The target is an acyl carrier protein from Ramlibacter: MTTLQEAQASIRRVLRDHGRLTTDPEKLPADADLAQCGMTSNARVNVMLALEGEFEVEFPEYMVRRNVFRSIASIERALRELIAD

The starting design is a minibinder of 93 residues: SNQEIEELKELLRNAKKFVEEKAKSEKGVTEEDIDIIMKKALAAKIALENMPPDEDMEEKRKKSIKILEDVLKGGKSAGEIIKALEEILEILN

The site is a mostly helical patch of the target. Thr40, Ser41, Asn42 and Asn46 form a polar side, Val45, Met48, Leu49 and Val64 offer hydrophobic surface, and Glu52, Glu58, Glu61 and Arg65 supply charge. The binder's first helix lies by target residues 40 to 42, and its second helix covers the rest.

All the structures and binding effects here are computed, not measured, so they may be mistaken. Each mutant is built on the best design so far, the baseline, and compared with it.

The first mutant combines E49I in the binder's second helix with K62E in its third, and it comes out far behind in the prediction. Binder Glu49 forms a salt bridge with target Arg65, which an uncharged isoleucine cannot keep, while binder Lys62 has no regular contact with the target. The mutant cannot be placed reliably on the target, so there are no new contacts to inspect. The lost bridge is a suspect, though either mutation could be responsible.

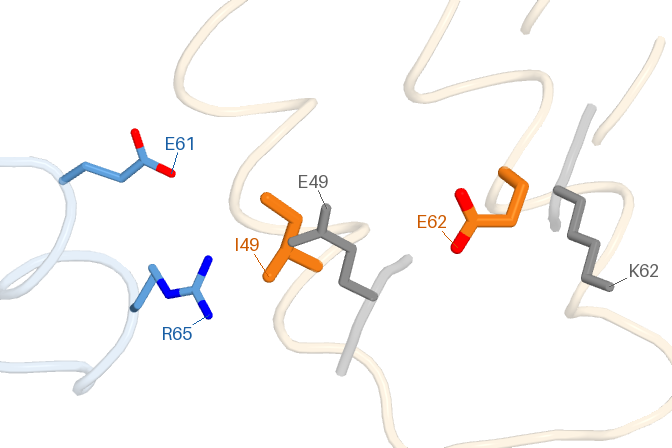
E49I and K62E with target Glu61 and Arg65, showing old side chains in gray, new ones in orange and target residues in blue. The close-ups each come from a single predicted structure, whose polar contacts are dashed; a bond that most other predictions lack is treated as absent in the text.

K39R with E49T, both in the second helix, is predicted to weaken binding severely. In the baseline, binder Lys39 lies against target Met48 and forms salt bridges with target Glu52 and Glu58. Arginine keeps the charge but has a broader tip, and threonine removes the charge facing target Arg65. Again no dependable complex emerges, and the two effects cannot be separated.

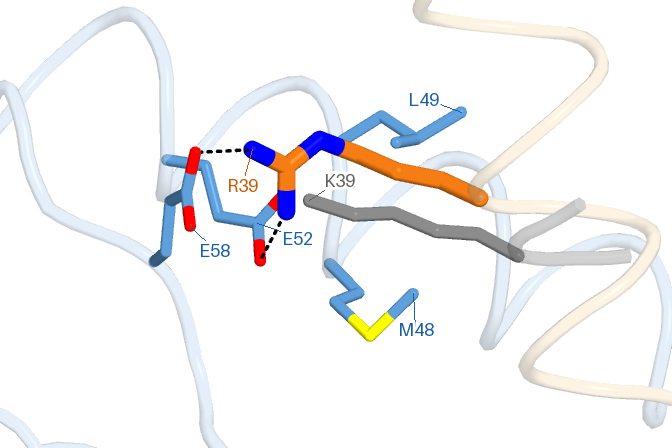
K39R with target Met48, Leu49, Glu52 and Glu58.

With E49A alone, predicted affinity decreases sharply. Alanine suits a helix and is too small to be likely to clash, yet the binder no longer finds a convincing position on the target. This isolates binder Glu49 and suggests that its salt bridge to target Arg65 helps anchor the starting design.

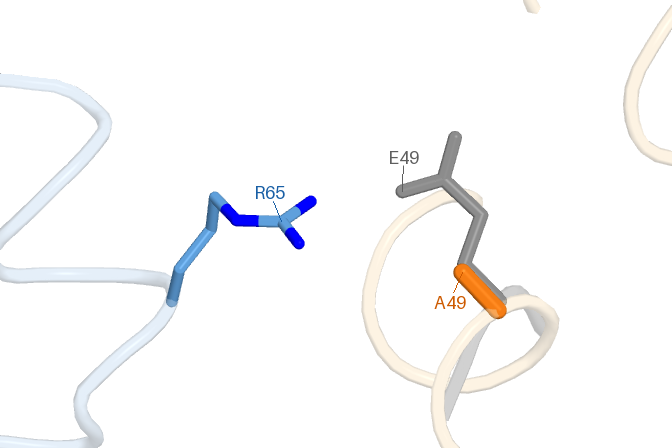
E49A with target Arg65.

Pairing N14R in the first helix with K40E in the second gives what is expected to be a much weaker binder. Binder Asn14 rests against target Asn42, and binder Lys40 donates a hydrogen bond to target Asn46. One mutation adds bulk and the other reverses a charge, so either might upset this polar patch. The resulting complex is too uncertain to show which.

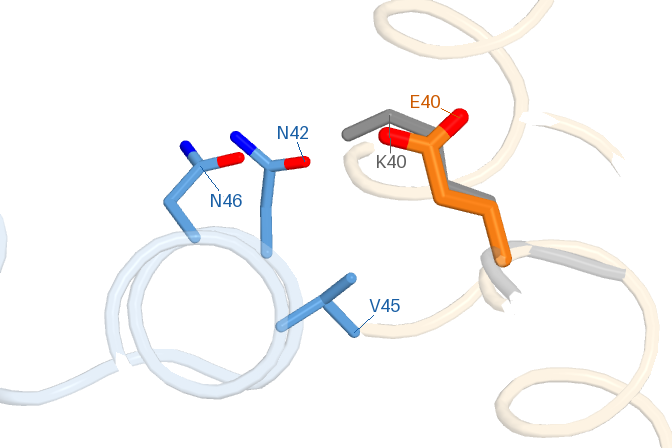
K40E with target Asn42, Val45 and Asn46, the mutant overlaid on the baseline's pose.

E7T and L11W, both in the first helix, make the modelled interface deteriorate badly. In the baseline, binder Glu7 touches target Thr40 and hydrogen-bonds to Ser41, while binder Leu11 sits against target Asn42. Threonine may be too short for that bond, or tryptophan too large for the space. Without a trustworthy arrangement of the two chains, both remain guesses.

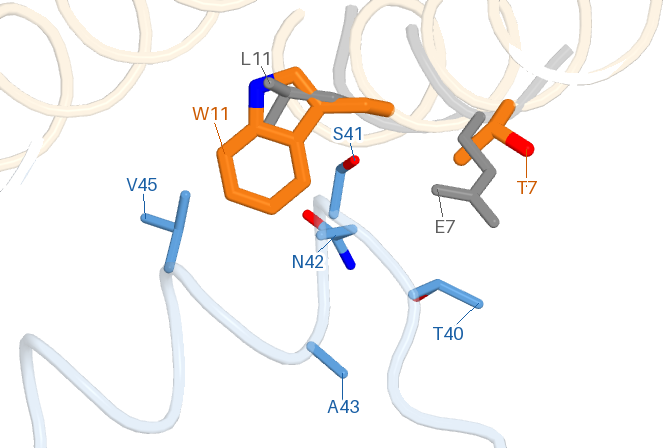
L11W and E7T with target residues Thr40 to Ala43 and Val45, the mutant overlaid on the baseline's pose.

The mutant carrying E32K and D35K in the second helix comes out ahead in the prediction. Binder Asp35 had been close to target Glu52 and Glu58, negative against negative. Neither new lysine makes a lasting contact here, so the likely benefit is relief of that repulsion and a more positive surface near an acidic patch, with the credit shared. Binder Lys39 trades its bridge to target Glu58 for a hydrogen bond to the backbone of target Phe59, and binder Leu11 leaves target Asn42. This mutant becomes the baseline.

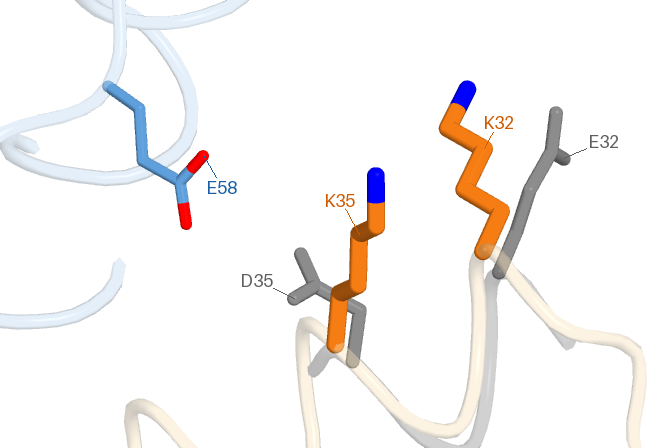
D35K and E32K with target Glu58.

E7D with I46V shortens a side chain in each of the first two helices and leaves predicted affinity about the same. Binder Asp7 keeps the hydrogen bond to target Ser41 and adds one to its backbone. Binder Val46 still touches target Arg65 but loses isoleucine's contact with Val64, which binder Leu42 picks up, and binder Leu11 returns to target Asn42. These small gains and losses may cancel. The baseline stays.

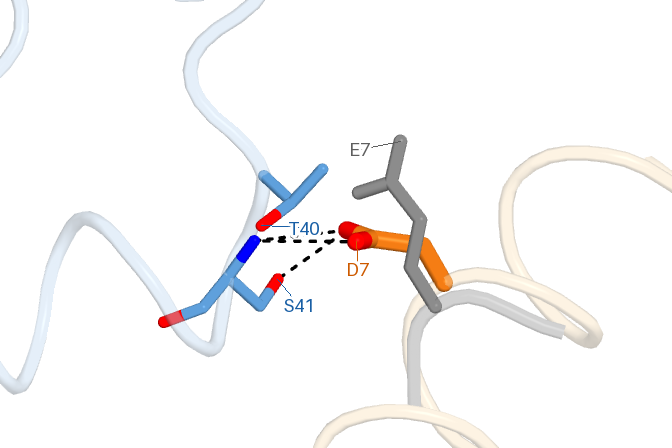
E7D with target Thr40 and Ser41.

E4I and A23E, in the first helix, make no appreciable difference to the prediction. Neither position engages the target before or after, which probably explains the indifference. Binder Leu11 regains its contact with target Asn42 without evident benefit, and the pair is not kept.

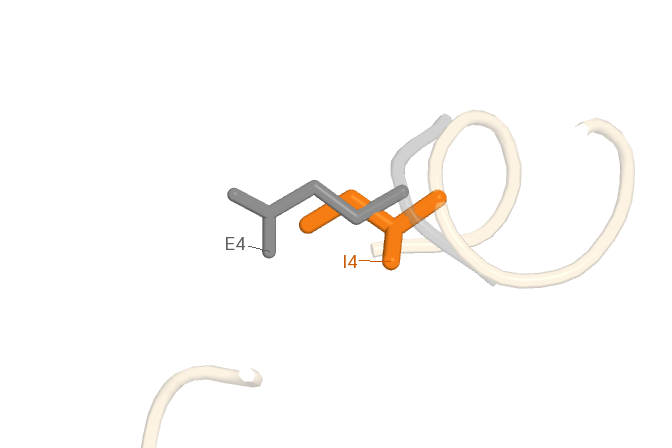
E4I, with no target residue close enough to draw.

L11K with N14D, also in the first helix, is predicted to weaken binding. Binder Leu11, which lies against target Val45 in this baseline, becomes a lysine that hydrogen-bonds to target Ser41 and its backbone. Meanwhile binder Glu7 loses its own bond to that serine, and binder Asp14 gives up asparagine's contact with target Asn42. The new hydrogen bonds seem a poor return for what they displace.

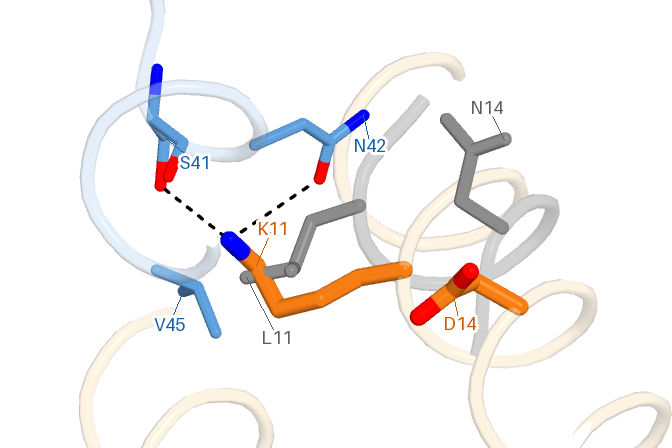
L11K and N14D with target Ser41, Asn42 and Val45.

Combining K39R with I46Y in the second helix makes predicted affinity decrease steeply. Binder Lys39 had been lying along target Met48 and Leu49, with its tip reaching Glu52 and the Phe59 backbone. Binder Ile46 had been against target Val64 and Arg65. Both replacements are bulkier, so crowding is plausible, but no reliable complex is available to check it.

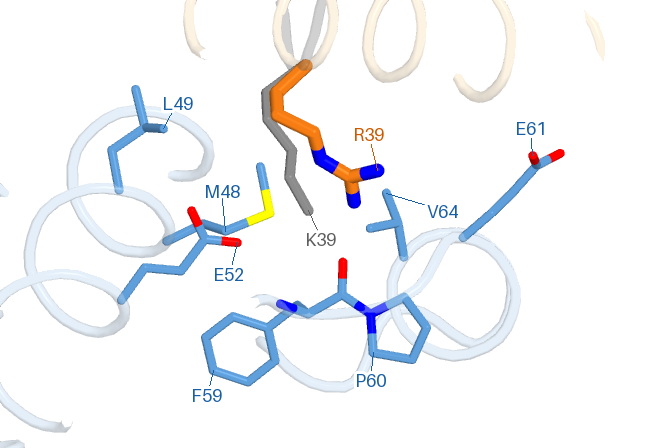
K39R with target Met48, Leu49, Glu52, Phe59, Pro60, Glu61 and Val64, the mutant overlaid on the baseline's pose.

L11F in the first helix and A43S in the second together fall far behind in the prediction. Where binder Leu11 touched target Val45, phenylalanine spreads across Ser41, Asn42 and Val45. Its neighbors suffer: binder Glu7 loses its bond to target Ser41, and binder Glu10 and Asn14 both leave target Asn42. The ring may be pushing them away. Binder Ser43 could also contribute, since it puts a hydroxyl at the edge of hydrophobic target Val45, Met48 and Val64, where alanine only grazed Val45.

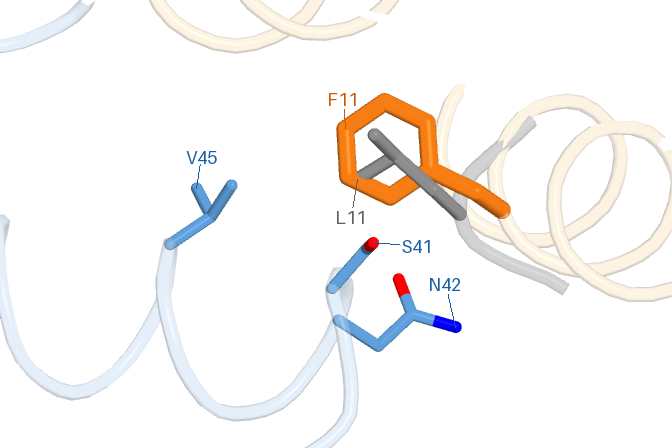
L11F with target Ser41, Asn42 and Val45.

With E7D in the first helix and M57F in the third, the modelled interface improves. The contacts do not explain why. Binder Asp7 stays against target Thr40 but lacks the hydrogen bond to Ser41 here, and binder position 57 has no consistent target contact with either side chain. Phenylalanine might help the binder's own packing, but it is never tested alone. Both mutations enter the baseline.

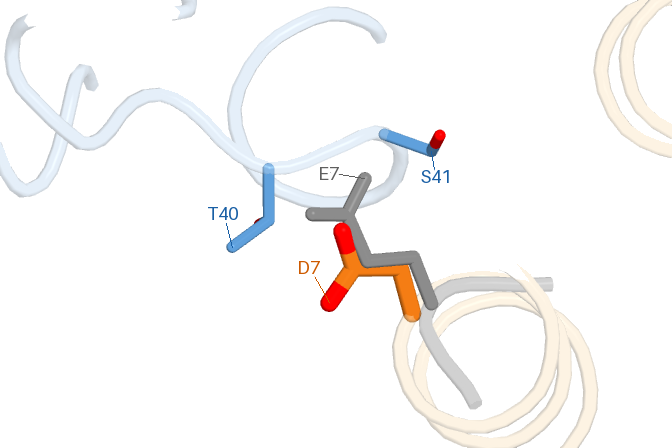
E7D with target Thr40 and Ser41.

Changing the second helix with K35L and L42F leaves the prediction essentially level. Binder Lys35 forms a salt bridge with target Glu58 in the current baseline, and leucine gives that up. Binder Phe42 keeps leucine's contact with target Glu61 and extends to Val64. Elsewhere, binder Asp7 gains hydrogen bonds to target Ser41, while binder Glu10, Leu11 and Lys39 lose contacts with target Asn42, Val45 and Phe59, respectively. Avoiding a negative charge at binder position 35 may matter more than making the bridge, though compensation is possible. Neither mutation is kept.

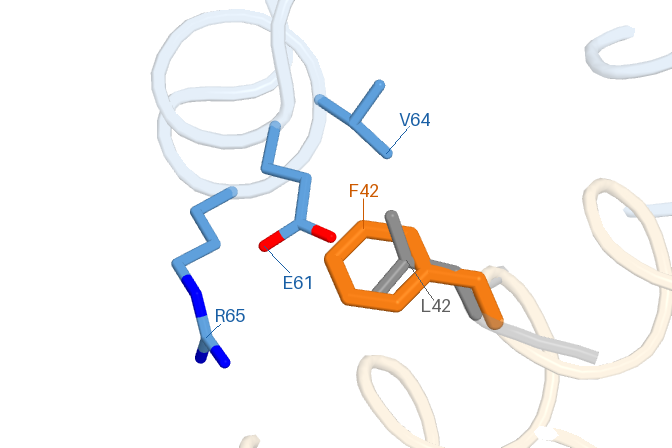
L42F with target Glu61, Val64 and Arg65.

E10D, a single mutation in the first helix, is predicted to strengthen binding. Binder Glu10 rested against target Asn42, whereas the shorter aspartate only brushes Thr40 and Asn42. Binder Asp7 now settles against target Ser41 and hydrogen-bonds to both its side chain and its backbone, although binder Leu11 leaves target Val45. Trimming position 10 perhaps lets this end of the helix sit more comfortably. E10D joins the baseline.

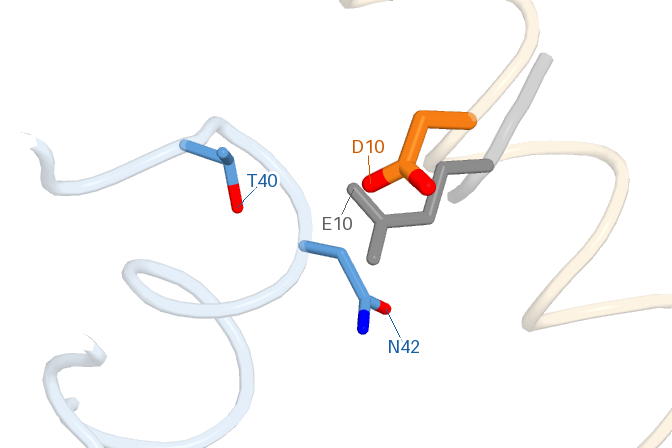
E10D with target Thr40 and Asn42.

The second-helix mutant E49W is expected to be a weaker binder. The salt bridge to target Arg65 disappears, and tryptophan, for all its size, finds no stable contact in its place. Binder Lys40 also loses its bond to target Asn46, and a bridge gained between binder Lys35 and target Glu58 does not make up the difference. As with alanine, the missing negative charge is the simplest explanation.

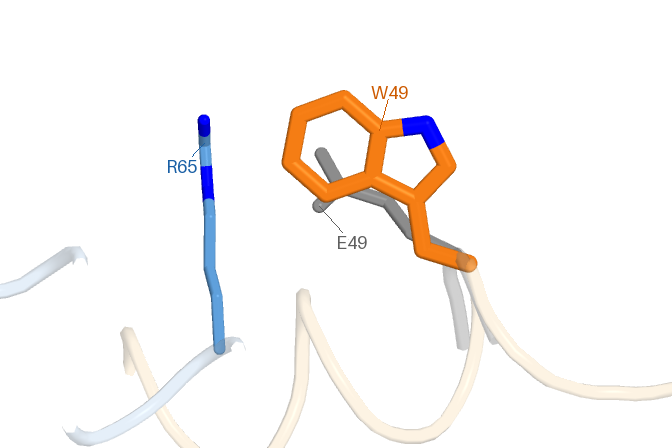
E49W with target Arg65.

When K40M and L42V are made together in the second helix, the modelled interface deteriorates greatly. Binder Lys40 had hydrogen-bonded to target Asn42 and Asn46 while lying against Val45. Methionine has no amino group to donate those bonds and only skims Val45. Binder Val42 keeps the contact with target Glu61, and binder Leu11 slips off target Ser41. The visible losses point toward position 40, but valine is a poorer helix former than leucine and may share the blame.

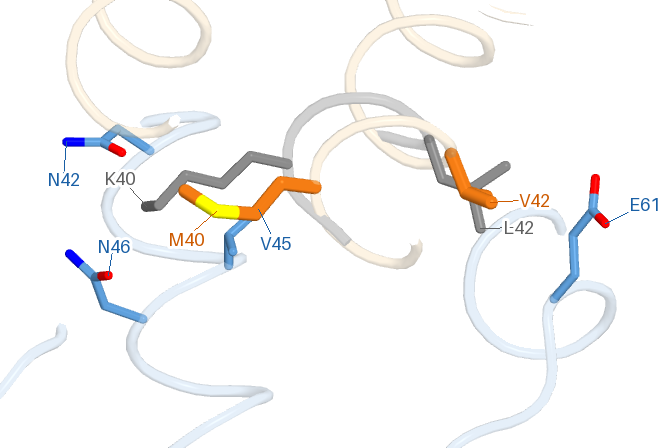
K40M and L42V with target Asn42, Val45, Asn46 and Glu61.

K39R with E49N, again in the second helix, comes out behind in the prediction. Binder Arg39 retains the salt bridge to target Glu52 and the contact with Met48, but loses lysine's contact with Leu49. Binder Asn49 is polar but neutral, and it does not hold on to target Arg65. That loss could be enough by itself. Since K39R always arrives with another mutation, its own cost remains unknown.

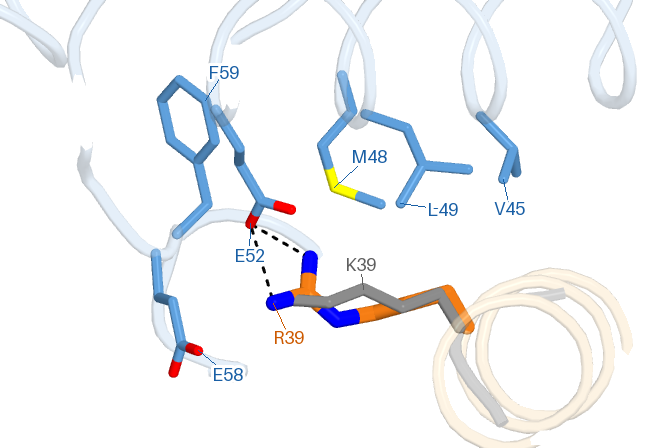
K39R with target Val45, Met48, Leu49, Glu52, Glu58 and Phe59.

A47V, in the second helix, has no clear effect on predicted affinity. Binder Ala47 makes no regular target contact, and valine just reaches target Ser41 and Arg44. Binder Lys39 lies closer against target Glu52, while binder Lys40 loses its hydrogen bonds to target Asn42 and Asn46. Those bonds therefore appear dispensable here, and their loss may not fully explain the K40M and L42V result. The baseline is unchanged.

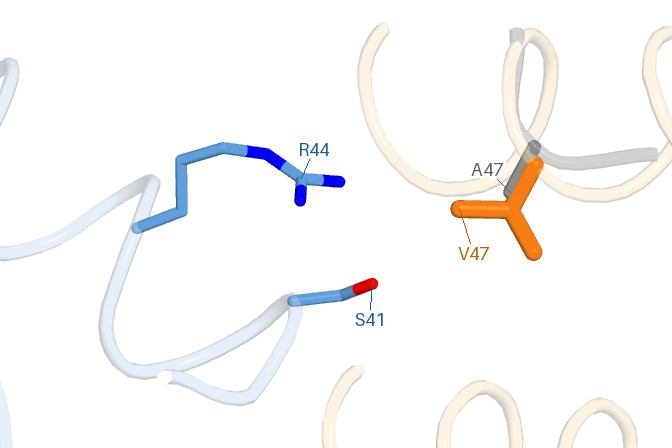
A47V with target Ser41 and Arg44.

Making A15F in the first helix together with A47V increases predicted affinity. The contacts shift just as they do for A47V alone, and binder position 15 stays clear of the target as either alanine or phenylalanine. The comparison points to Phe15, by itself or in concert with Val47. The interface offers no explanation, although firmer packing within the binder is a possibility. Both mutations are kept.

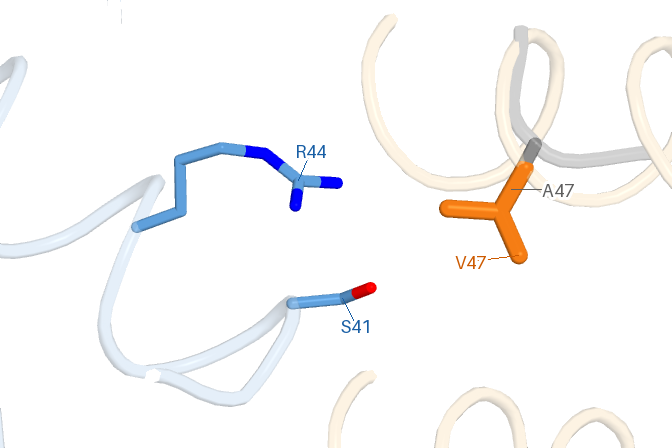
A47V with target Ser41 and Arg44.

That mutant is the best design overall. It carries E7D, E10D, A15F, E32K, D35K, A47V and M57F, its modelled interface is a confident one, and it comes out far ahead of the starting design in the prediction.

Its sequence is: SNQEIEDLKDLLRNFKKFVEEKAKSEKGVTEKDIKIIMKKALAAKIVLENMPPDEDFEEKRKKSIKILEDVLKGGKSAGEIIKALEEILEILN

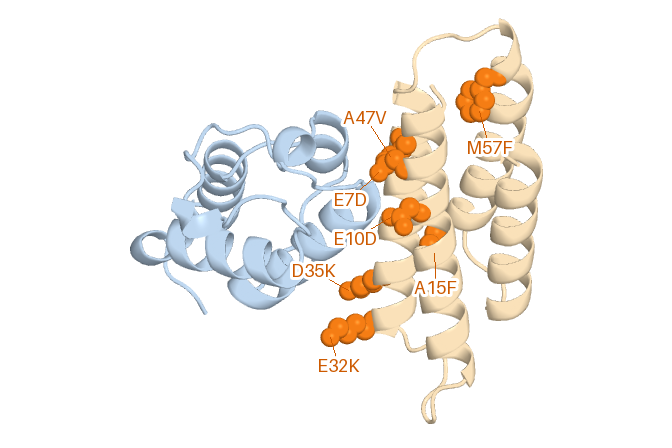
The whole final complex, with the target in pale blue, the binder in pale orange and the side chains that differ from the start as orange spheres.

For this target, the predictions favor a second helix whose charges complement the site. The clearest requirement is binder Glu49 opposite target Arg65, since every mutant that replaces it falls behind. Near target Glu52 and Glu58, they favor lysine at binder position 39, which combines a salt bridge with contact to target Met48, and positive residues in place of the acids at 32 and 35. Binder Ile36, Leu42 and Ile46 supply hydrophobic contact with target Leu49, Glu61 and the Val64 and Arg65 pair, respectively. There seems to be some latitude for phenylalanine at 42 and valine at 46. Lysine remains the safest choice at binder position 40, even though its hydrogen bonds come and go.

Along target Thr40, Ser41 and Asn42, the predictions favor modest side chains on the binder's first helix: an aspartate at 7 to accept hydrogen bonds from the serine, another aspartate at 10, leucine at 11 and asparagine at 14. Phenylalanines at binder positions 15 and 57 belong to improved mutants without contacting the target, so residues outside the interface deserve attention too.

The main things to avoid are losing the negative charge at binder position 49 and placing one at 35. Aromatic or charged residues at 11, charges at 14, arginine at 39 and tyrosine at 46 also appear only in mutants predicted to bind more weakly, but those warnings are softer because each comes from paired mutations.